# Mutations at a RuvC-Binding Surface

The target is the crossover junction endodeoxyribonuclease RuvC from Patescibacteria group.

Target sequence: MNKVRILGIDPGFDRLGICILDKDGSKETFIHSECITTSKKETFEIRLAEIGEQLTKILKKYKPDELAIETIFFTTNQKTIITVAESRGICIYLSHIHDVKIYEYSPPQIKLAIAGHGRATKEDIAHMTSKILSGQIKKGILDDEMDAIAIALTHSAHRRLRNIQ

Starting binder sequence: DLEEELAALLDRAAELIEKAQKAGDPEAFKDEFKELGKELLKLAEEAEDSNNDILERARKSLTPDDLDNPRILMGMFHRLIISAQ

Predicted starting complex, target first:
Amino acid sequence: MNKVRILGIDPGFDRLGICILDKDGSKETFIHSECITTSKKETFEIRLAEIGEQLTKILKKYKPDELAIETIFFTTNQKTIITVAESRGICIYLSHIHDVKIYEYSPPQIKLAIAGHGRATKEDIAHMTSKILSGQIKKGILDDEMDAIAIALTHSAHRRLRNIQ
Amino acid sequence: DLEEELAALLDRAAELIEKAQKAGDPEAFKDEFKELGKELLKLAEEAEDSNNDILERARKSLTPDDLDNPRILMGMFHRLIISAQ
């Protein structure tokens, strides 16, 4: 049938946003969000392992069908790009071995899908994300969680326009 | 017919969104978005007991305060158009 559980990820190393969203036909239901954080006082490998362990728990608990994750975008900070890519790699690997199908979206695709134009501000995205889910999102969630929700909603919109099995 | 009126409204919104995207400035079309928003609210109120998913989404998310915010209206219409496809 047309019901699908979407895992949305806003990749990061210090903070990584997670969203679980159910789509049934045109209806979207918010299930869960959280932000995985790591301690700057731990070594790189310990922090990366923490991301993997927490994501494994989420994959086992929620058993999503599809992953929506933001693409890597070049920035002026090369150190940030590398750690984001490493955390993305863990997310993609773990999702794949749990039979989750992977979909990637660029920042302009997210802005267009959520706000109707590719130059939307971060404030526009947050406002529209809240409007789309119409009061389902709990107050006080972190920006990283909101970003993950927006990524999941972008995938929900693109599923309508794609022939996805 | 209610669904025909909705389809026509969304077609007009799609054209307006395309213009706003090319201009890069939804604020330049504030009055046009406001007109479409008013029509949508009226249609949603007239169809309050209908099972139309698009109008139900509009009722749950669109408020009269949004009518003065073309960026929100553009995004809302964009999402409704996607849902109608």
């Amino acid at each position: 049938m047309n019901k699908v559980r979407i895992l949305g990820i806003d990749p990061g190393f210090d903070r990584l946003g997670i969203c679980i969203l159910d789509k049934d036909g045109s209806k979207e239901t918010f299930i869960h969000s959280e932000c995985i954080t790591t301690s700057k006082k731990e070594t790189f490998e310990i922090r990366l392992a923490e991301i993997g362990e927490q994501l494994t728990k989420i994959l086992k608990k929620y058993k999503p069908d599809e992953l929506a994750i933001e693409t890597i975008f070049f920035t002026t900070n090369q150190k940030t790009i590398i750690t984001v890519a490493e955390s993305r790699g863990i997310c993609i690997y773990l999702s794949h071995i749990h039979d989750v199908k992977i979909y990637e979206y660029s920042p302009p695709q997210i802005k267009l899908a959520i706000a109707g134009h590719g130059r939307a501000t971060k404030e526009d995205i947050a406002h529209m994300t809240s409007k789309i889910l119409s009061g389902q999102i709990k107050k006080g969630i972190l920006d990283d969680e909101m970003d993950a929700i927006a990524i999941a909603l972008t995938h929900s919109a693109h599923r309508r326009l794609r022939n996805i099995q | 017919d209610l669904e025909e009126e909705l389809a026509a409204l969304l077609d007009r919104a799609a054209e307006l969104i395309e213009k706003a995207q090319k201009a890069g400035d939804p604020e330049a079309f504030k009055d046009e978005f406001k007109e479409l928003g008013k029509e949508l609210l009226k249609l949603a109120e007239e169809a309050e007991d209908s099972n139309n998913d698009i109008l139900e989404r509009a009722r749950k998310s669109l408020t009269p305060d949004d009518l003065d915010n073309p960026r929100i209206l553009m995004g809302m219409f964009h999402r409704l158009i996607i849902s109608a496809q």

Every structure and outcome here is computed, not measured: the effect of each mutation is read from how a structure prediction model rates the interface.

## Q21T and S61W

Q: Two polar residues of the binder change together. In helix 1, Q21T swaps in a shorter polar side chain; in helix 3, S61W replaces a small one with a large aromatic. Does the variant rank above or below the starting design?

A: It ranks lower, so the starting design remains the running best. Before the change, the Q21 side chain hydrogen-bonds to the backbone of the target's G116, and the backbone of S61 hydrogen-bonds to the target's K131. In the variant, neither new residue is placed with confidence. A bulky tryptophan may not fit where a serine did, but the two mutations are not separated.

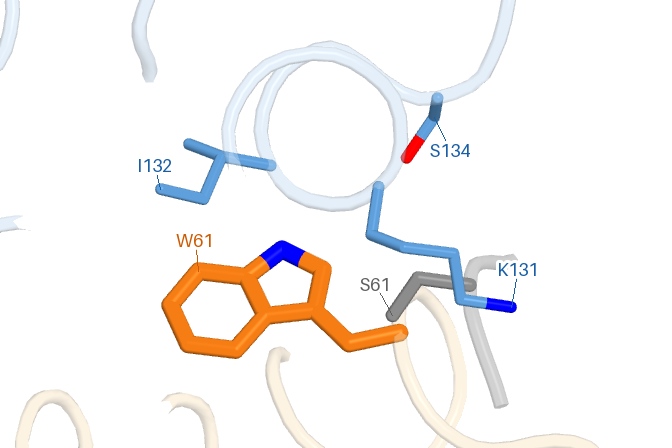
Close-up of S61W, with the old side chain in gray, the new one in orange and the target's K131, I132 and S134 in blue. Only one of the repeated predictions is pictured each time, with dashes for its possible hydrogen bonds; the discussion ignores those that don't recur across predictions.

## H78N and R79Y

Q: Two neighbors in helix 5 change. H78N exchanges one polar side chain for a smaller one, and R79Y trades a positive charge for an aromatic ring with a hydroxyl. What happens to predicted binding?

A: This variant is more likely to bind, by the model, and becomes the running best. R79 had a salt bridge with the target's E28, packing on I132 and a hydrogen bond to the backbone of L153. Y79 gives up the salt bridge but still hydrogen-bonds to E28 and L153, and it packs on I114, I132, L153 and A157. N78 keeps the contacts H78 had with L112 and G116 and adds a hydrogen bond to the backbone of A113. The likely gain is an aromatic ring among nonpolar target residues, though the pair was changed together.

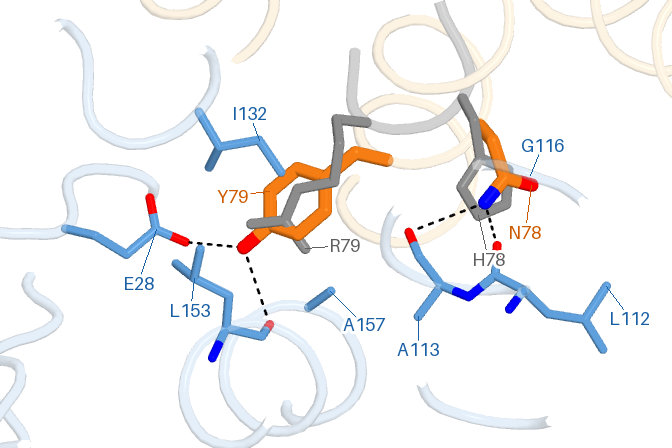
Close-up of R79Y and H78N, with the target's E28, L112, A113, G116, I132, L153 and A157.

## R71K

Q: Also in helix 5, R71K keeps the positive charge but changes the group that carries it. Does so conservative a mutation matter?

A: It does: the variant scores above the running best and replaces it. R71 forms a salt bridge with the target's D124; K71 forms the same salt bridge and also packs against D124. That extra packing is the only difference in contacts at this position, and it is a thin explanation for the improvement.

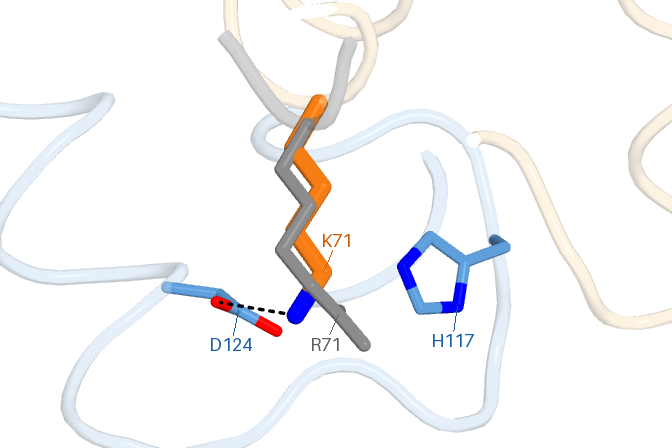
Close-up of R71K, with the target's H117 and D124.

## D66N and K71I

Q: Here two charges disappear. D66N, in helix 4, makes an acidic side chain neutral, and K71I, in helix 5, replaces a basic one with a hydrocarbon. How does the variant compare?

A: It ranks far lower, and the running best stays. D66 had a salt bridge with the target's K131, and K71 had one with D124. Neither N66 nor I71 settles into a confident position. Neutral side chains cannot form salt bridges, which probably contributes to the fall, but how much each mutation costs is unknown.

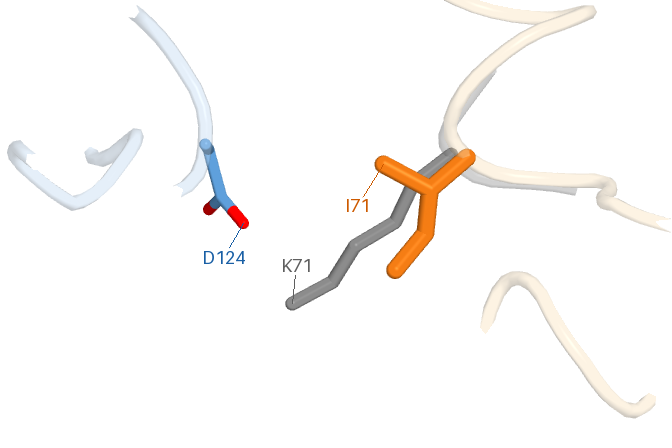
Close-up of K71I, with the target's D124.

## Y79D

Q: A single mutation in helix 5 now replaces the tyrosine at 79 with a small, acidic side chain. Can aspartate stand in for it?

A: No, by the model: this variant is expected to be a much weaker binder, and the running best is unchanged. Y79 hydrogen-bonds to the target's E28 and to the backbone of L153, and packs on E28, I114, I132, L153 and A157. D79 has no confident placement. Aspartate has no ring to cover the nonpolar residues, and its negative charge is poorly suited to a site beside E28. With nothing else altered, the whole drop belongs to this mutation.

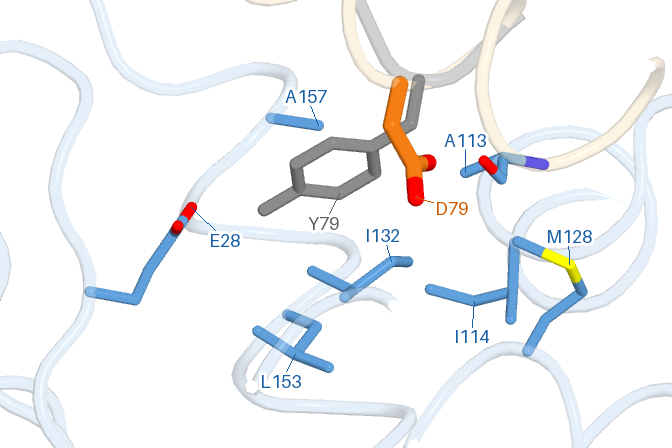
Close-up of Y79D, the variant laid onto the earlier design's pose, with the target's E28, A113, I114, M128, I132, L153 and A157.

## N69R and K71D

Q: N69R adds a positive charge in a loop, while K71D reverses the charge at 71 in helix 5. Does the variant gain or lose?

A: It loses, scoring below the running best, which is kept. N69 only grazed the target's H127, and R69 makes no lasting contact at all. K71's salt bridge and packing with D124 are gone, leaving D71 with a slight touch on A115. I72 of the binder also stops packing on K131. An acidic residue facing the acidic D124 is a plausible cause, although N69R may contribute.

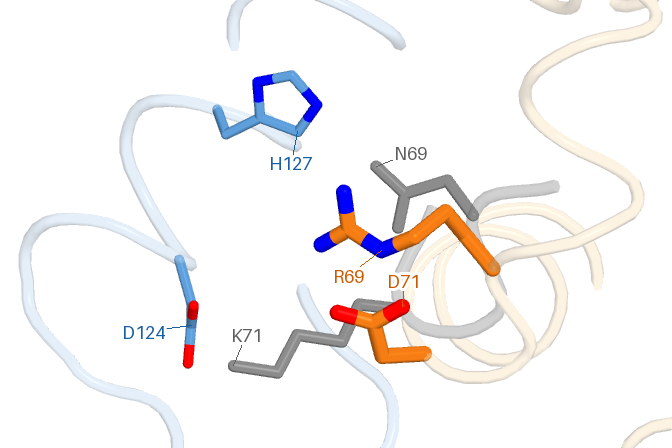
Close-up of K71D and N69R, with the target's D124 and H127.

## G75R and I82M

Q: Both mutations lie in helix 5. G75R puts a long, charged side chain where there was none, and I82M exchanges one hydrophobic residue for a more flexible one. What does the model make of them?

A: It predicts much worse binding, so the running best stands. G75 lies lightly against the target's I114, A115, G116 and M128, while I82 packs on A113, A157 and H158. Neither replacement has a confident position. A surface that close to a glycine probably leaves little room for arginine, but the part played by I82M cannot be told apart.

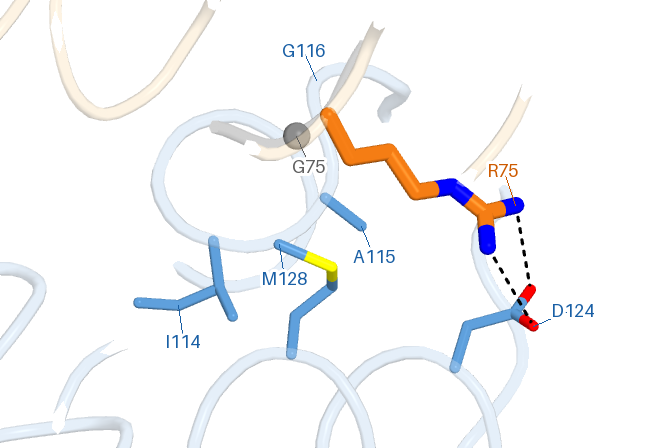
Close-up of G75R, with the target's I114, A115, G116, D124 and M128.

## D53S

Q: In helix 3, D53S removes a negative charge and leaves a small hydroxyl. Is the charge needed?

A: Apparently not: the variant ranks level with the running best, which is retained. D53 packs on the target's S26 and hydrogen-bonds to its backbone. S53 loses the packing but still hydrogen-bonds to S26. Keeping a polar contact with the same residue may be why little changes.

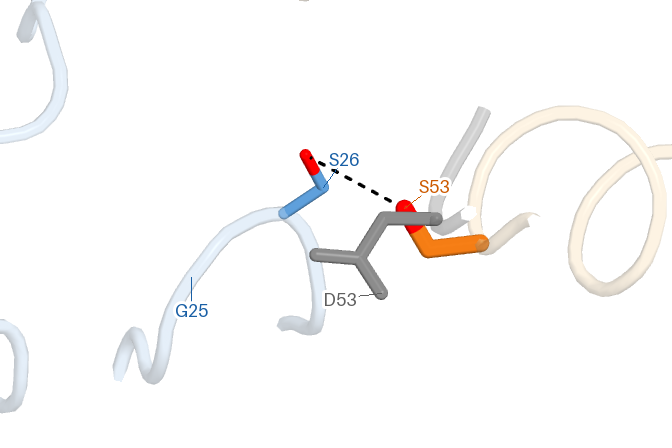
Close-up of D53S, with the target's G25 and S26.

## Q21E and Y79P

Q: Q21E gives helix 1 a negative charge, and Y79P places a proline within helix 5. Where does this variant rank?

A: Far below the running best, which is not replaced. The hydrogen bond from Q21 to the backbone of the target's G116 is lost, as is Y79's whole set of contacts with E28, I114, I132, L153 and A157. Neither new residue is confidently placed. Proline disrupts helices and lacks tyrosine's ring, so Y79P is a likely contributor, but Q21E is not tested alone.

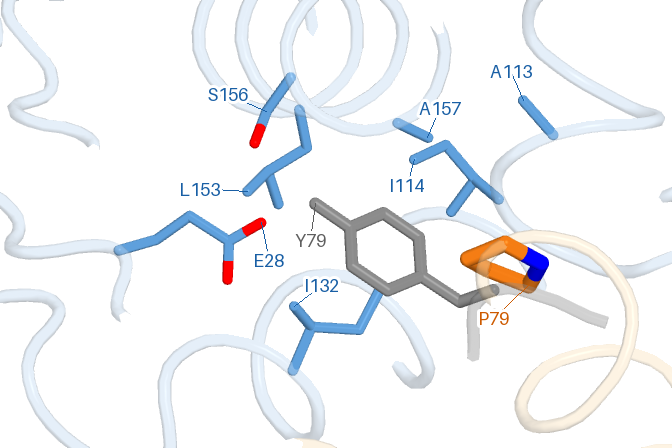
Close-up of Y79P, with the target's E28, A113, I114, I132, L153, S156 and A157.

## K71F and M74N

Q: Helix 5 changes twice, with the two characters moving in opposite directions: K71F turns a charged residue aromatic, and M74N turns a hydrophobic one polar. Is the exchange a fair one?

A: The variant is much less likely to bind, by the model, and the running best remains. F71 loses the salt bridge with the target's D124 and merely brushes M128. M74 had packed on G116 and H117; N74 instead hydrogen-bonds to the backbone of A115. Nearby, the binder's I72, M76 and Y79 each lose a packing contact. The lost charge pairing is one probable factor, but the two mutations cannot be ranked against each other.

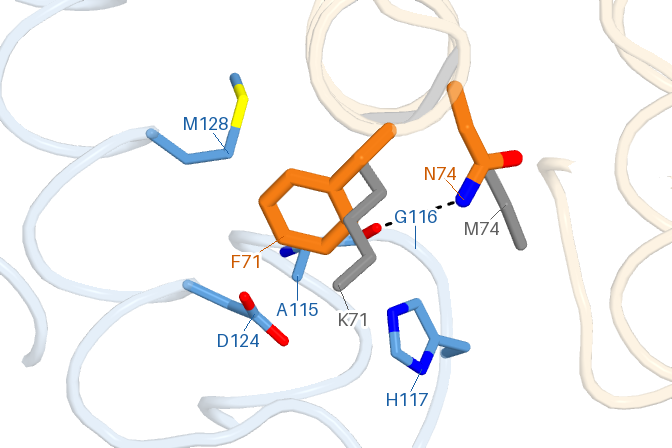
Close-up of M74N and K71F, with the target's A115, G116, H117, D124 and M128.

## Q21L and Y79H

Q: Q21L makes a helix 1 position hydrophobic, and Y79H puts a smaller, more polar ring at 79 in helix 5. Is a different ring enough?

A: Not in this pairing, which is predicted to bind far worse and leaves the running best in place. Q21's hydrogen bond to G116 of the target disappears, along with Y79's hydrogen bonds and packing, and neither L21 nor H79 is confidently positioned. Histidine's smaller, polar ring is probably a poorer match for the nonpolar residues there, though Q21L shares the variant.

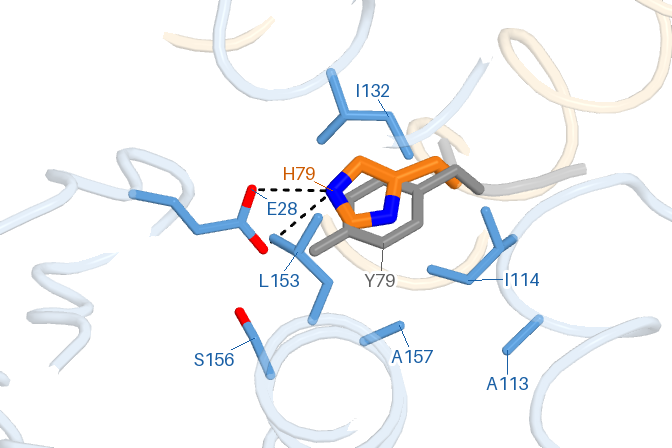
Close-up of Y79H, with the target's E28, A113, I114, I132, L153, S156 and A157.

## I82L and S83L

Q: Near the end of helix 5, I82L reshapes a hydrophobic side chain and S83L turns a small polar residue into a larger hydrophobic one. Do two leucines help?

A: They do, as a pair: the variant ranks higher and becomes the running best. L82 still packs on the target's A113 and A157, though no longer on H158. S83 only touched A157 lightly, whereas L83 makes light contact with K23, S26, E28, A157 and R160. Broader coverage by a larger side chain may explain the gain, but neither leucine is tested alone.

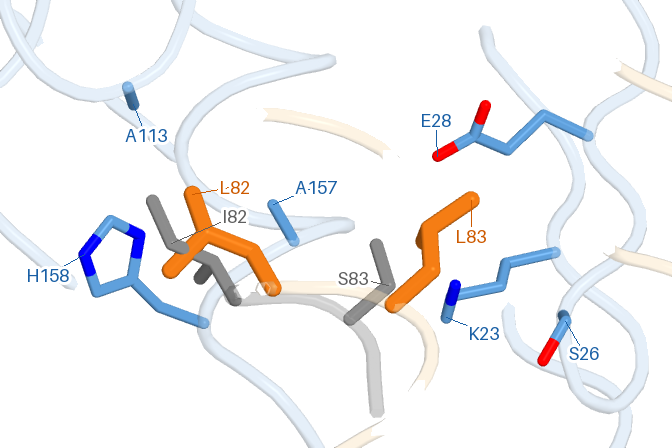
Close-up of I82L and S83L, with the target's K23, S26, E28, A113, A157 and H158.

## I72F

Q: In helix 5, I72F swaps a branched hydrophobic side chain for a larger aromatic one. Does the added size pay?

A: It does not; the variant is expected to be a weaker binder, and the running best holds. F72 packs on the target's H127, M128 and K131, just as I72 did. The one recorded loss is next door, where the binder's M76 no longer packs on I132. The bulkier ring may disturb its neighbor, but the contacts explain the result only in part.

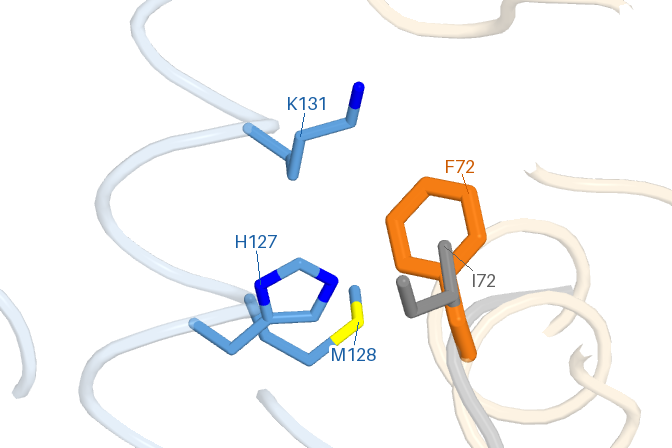
Close-up of I72F, with the target's H127, M128 and K131.

## E56D and M76Y

Q: E56D shortens an acidic side chain in helix 3, and M76Y puts an aromatic residue in helix 5. Does either shift the ranking?

A: Together they leave it essentially unchanged, and the running best is kept. Residue 56 has no steady contact with the target in either form. Y76 holds the packing on M128 and K131 but loses I132. The binder's S61 gains packing on S134 while its side chain gives up a hydrogen bond to the backbone of K131. These small gains and losses may roughly cancel.

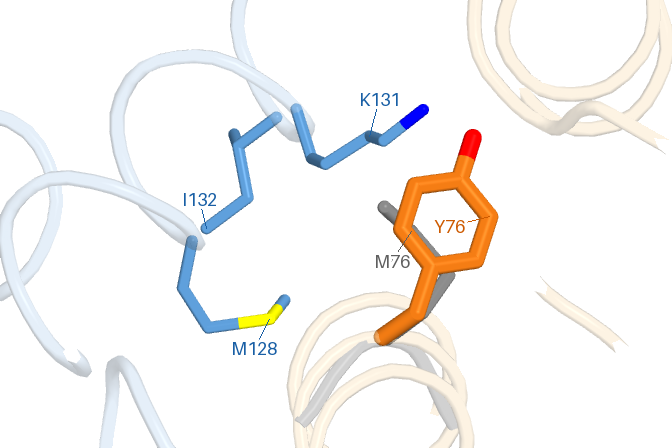
Close-up of M76Y, with the target's M128, K131 and I132.

## S61A and A84S

Q: S61A strips the hydroxyl from a helix 3 residue, and A84S adds one near the end of helix 5. Is either hydroxyl important?

A: Neither seems to be, since the variant scores about even with the running best, which stays. S61 meets the target's K131 twice, through its backbone and through its side chain. A61 keeps the backbone hydrogen bond and loses the other. Residue 84 has no steady target contact before or after. The surviving backbone bond may be enough here.

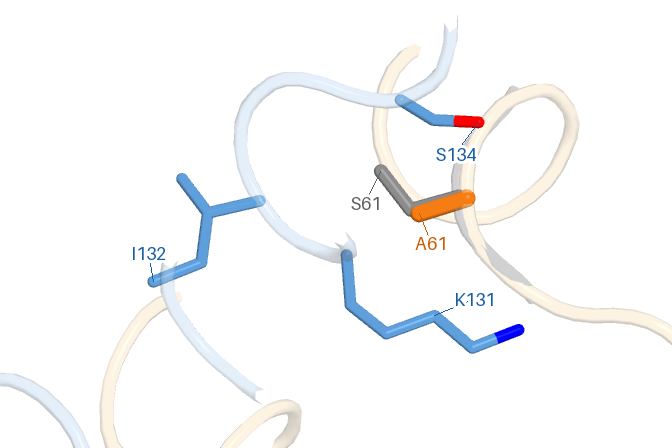
Close-up of S61A, with the target's K131, I132 and S134.

## G24Q and Y79W

Q: G24Q gives a loop glycine a polar side chain, and Y79W replaces tyrosine with a larger aromatic that has no hydroxyl. How does this variant fare?

A: It is predicted to bind worse, so the running best does not change. Q24 gains a hydrogen bond to the target's R119, where G24 made only slight contact. W79 still packs on I132, L153 and A157, but loses its contacts with E28 and I114 and the hydrogen bond to the backbone of L153. Losing tyrosine's hydroxyl is a reasonable suspect, with G24Q as a possible partner in the decline.

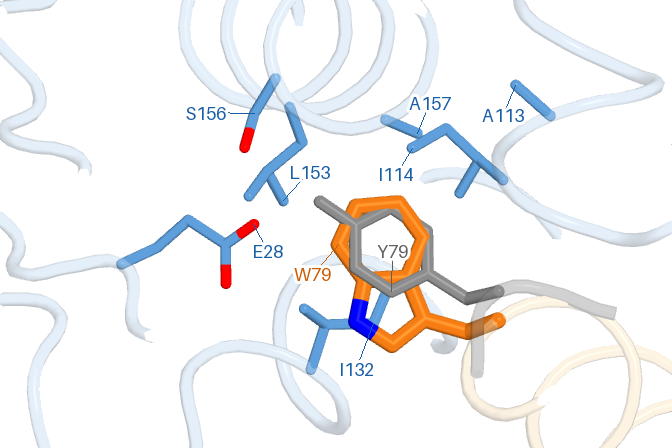
Close-up of Y79W, with the target's E28, A113, I114, I132, L153, S156 and A157.

## The final design

The overall best carries H78N, R79Y, R71K, I82L and S83L, and it ranks far above the starting design in the predictions.

Final binder sequence: DLEEELAALLDRAAELIEKAQKAGDPEAFKDEFKELGKELLKLAEEAEDSNNDILERARKSLTPDDLDNPKILMGMFNYLILLAQ

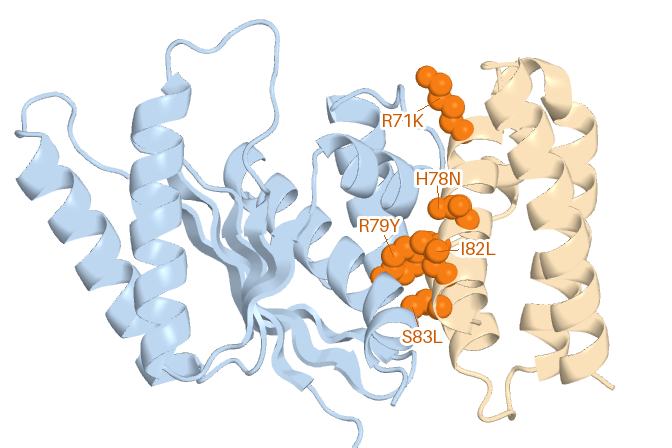
The whole final complex, with the target in pale blue, the binder in pale orange and the side chains that differ from the start as orange spheres.

## What this target wants from a binder

The predictions favor a binder whose helix 5 carries most of the interface. Position 79 is the clearest case. It wants tyrosine, which combines a ring for the target's I114, I132, L153 and A157 with hydrogen bonds to E28 and L153. Aspartate alone is enough to cause a large predicted loss; proline, histidine and tryptophan also rank lower, each alongside another mutation.

Position 71 favors a basic side chain opposite the target's D124, with lysine ahead of arginine. Isoleucine, aspartate and phenylalanine all accompany declines, though never alone. D66, which pairs with the target's K131, is best kept acidic, with the same caution.

Among the hydrophobic positions, 72 prefers isoleucine to phenylalanine, and leucines at 82 and 83 are favored as a pair. M74 packs on G116 and H117 and is worth keeping, though its one replacement was not tested alone. N78 suits the backbone of L112 and A113, and G75 sits where a large side chain is a risk.

Elsewhere, Q21 contacts G116, and all three of its replacements came in weaker variants, always with a second mutation. Other positions look more forgiving: D53 accepts serine, while M76Y and S61A appear in variants that hold level. A large residue at 61 remains doubtful. Above all, the predictions advise against putting negative charge near E28 or D124, or giving up the tyrosine at 79.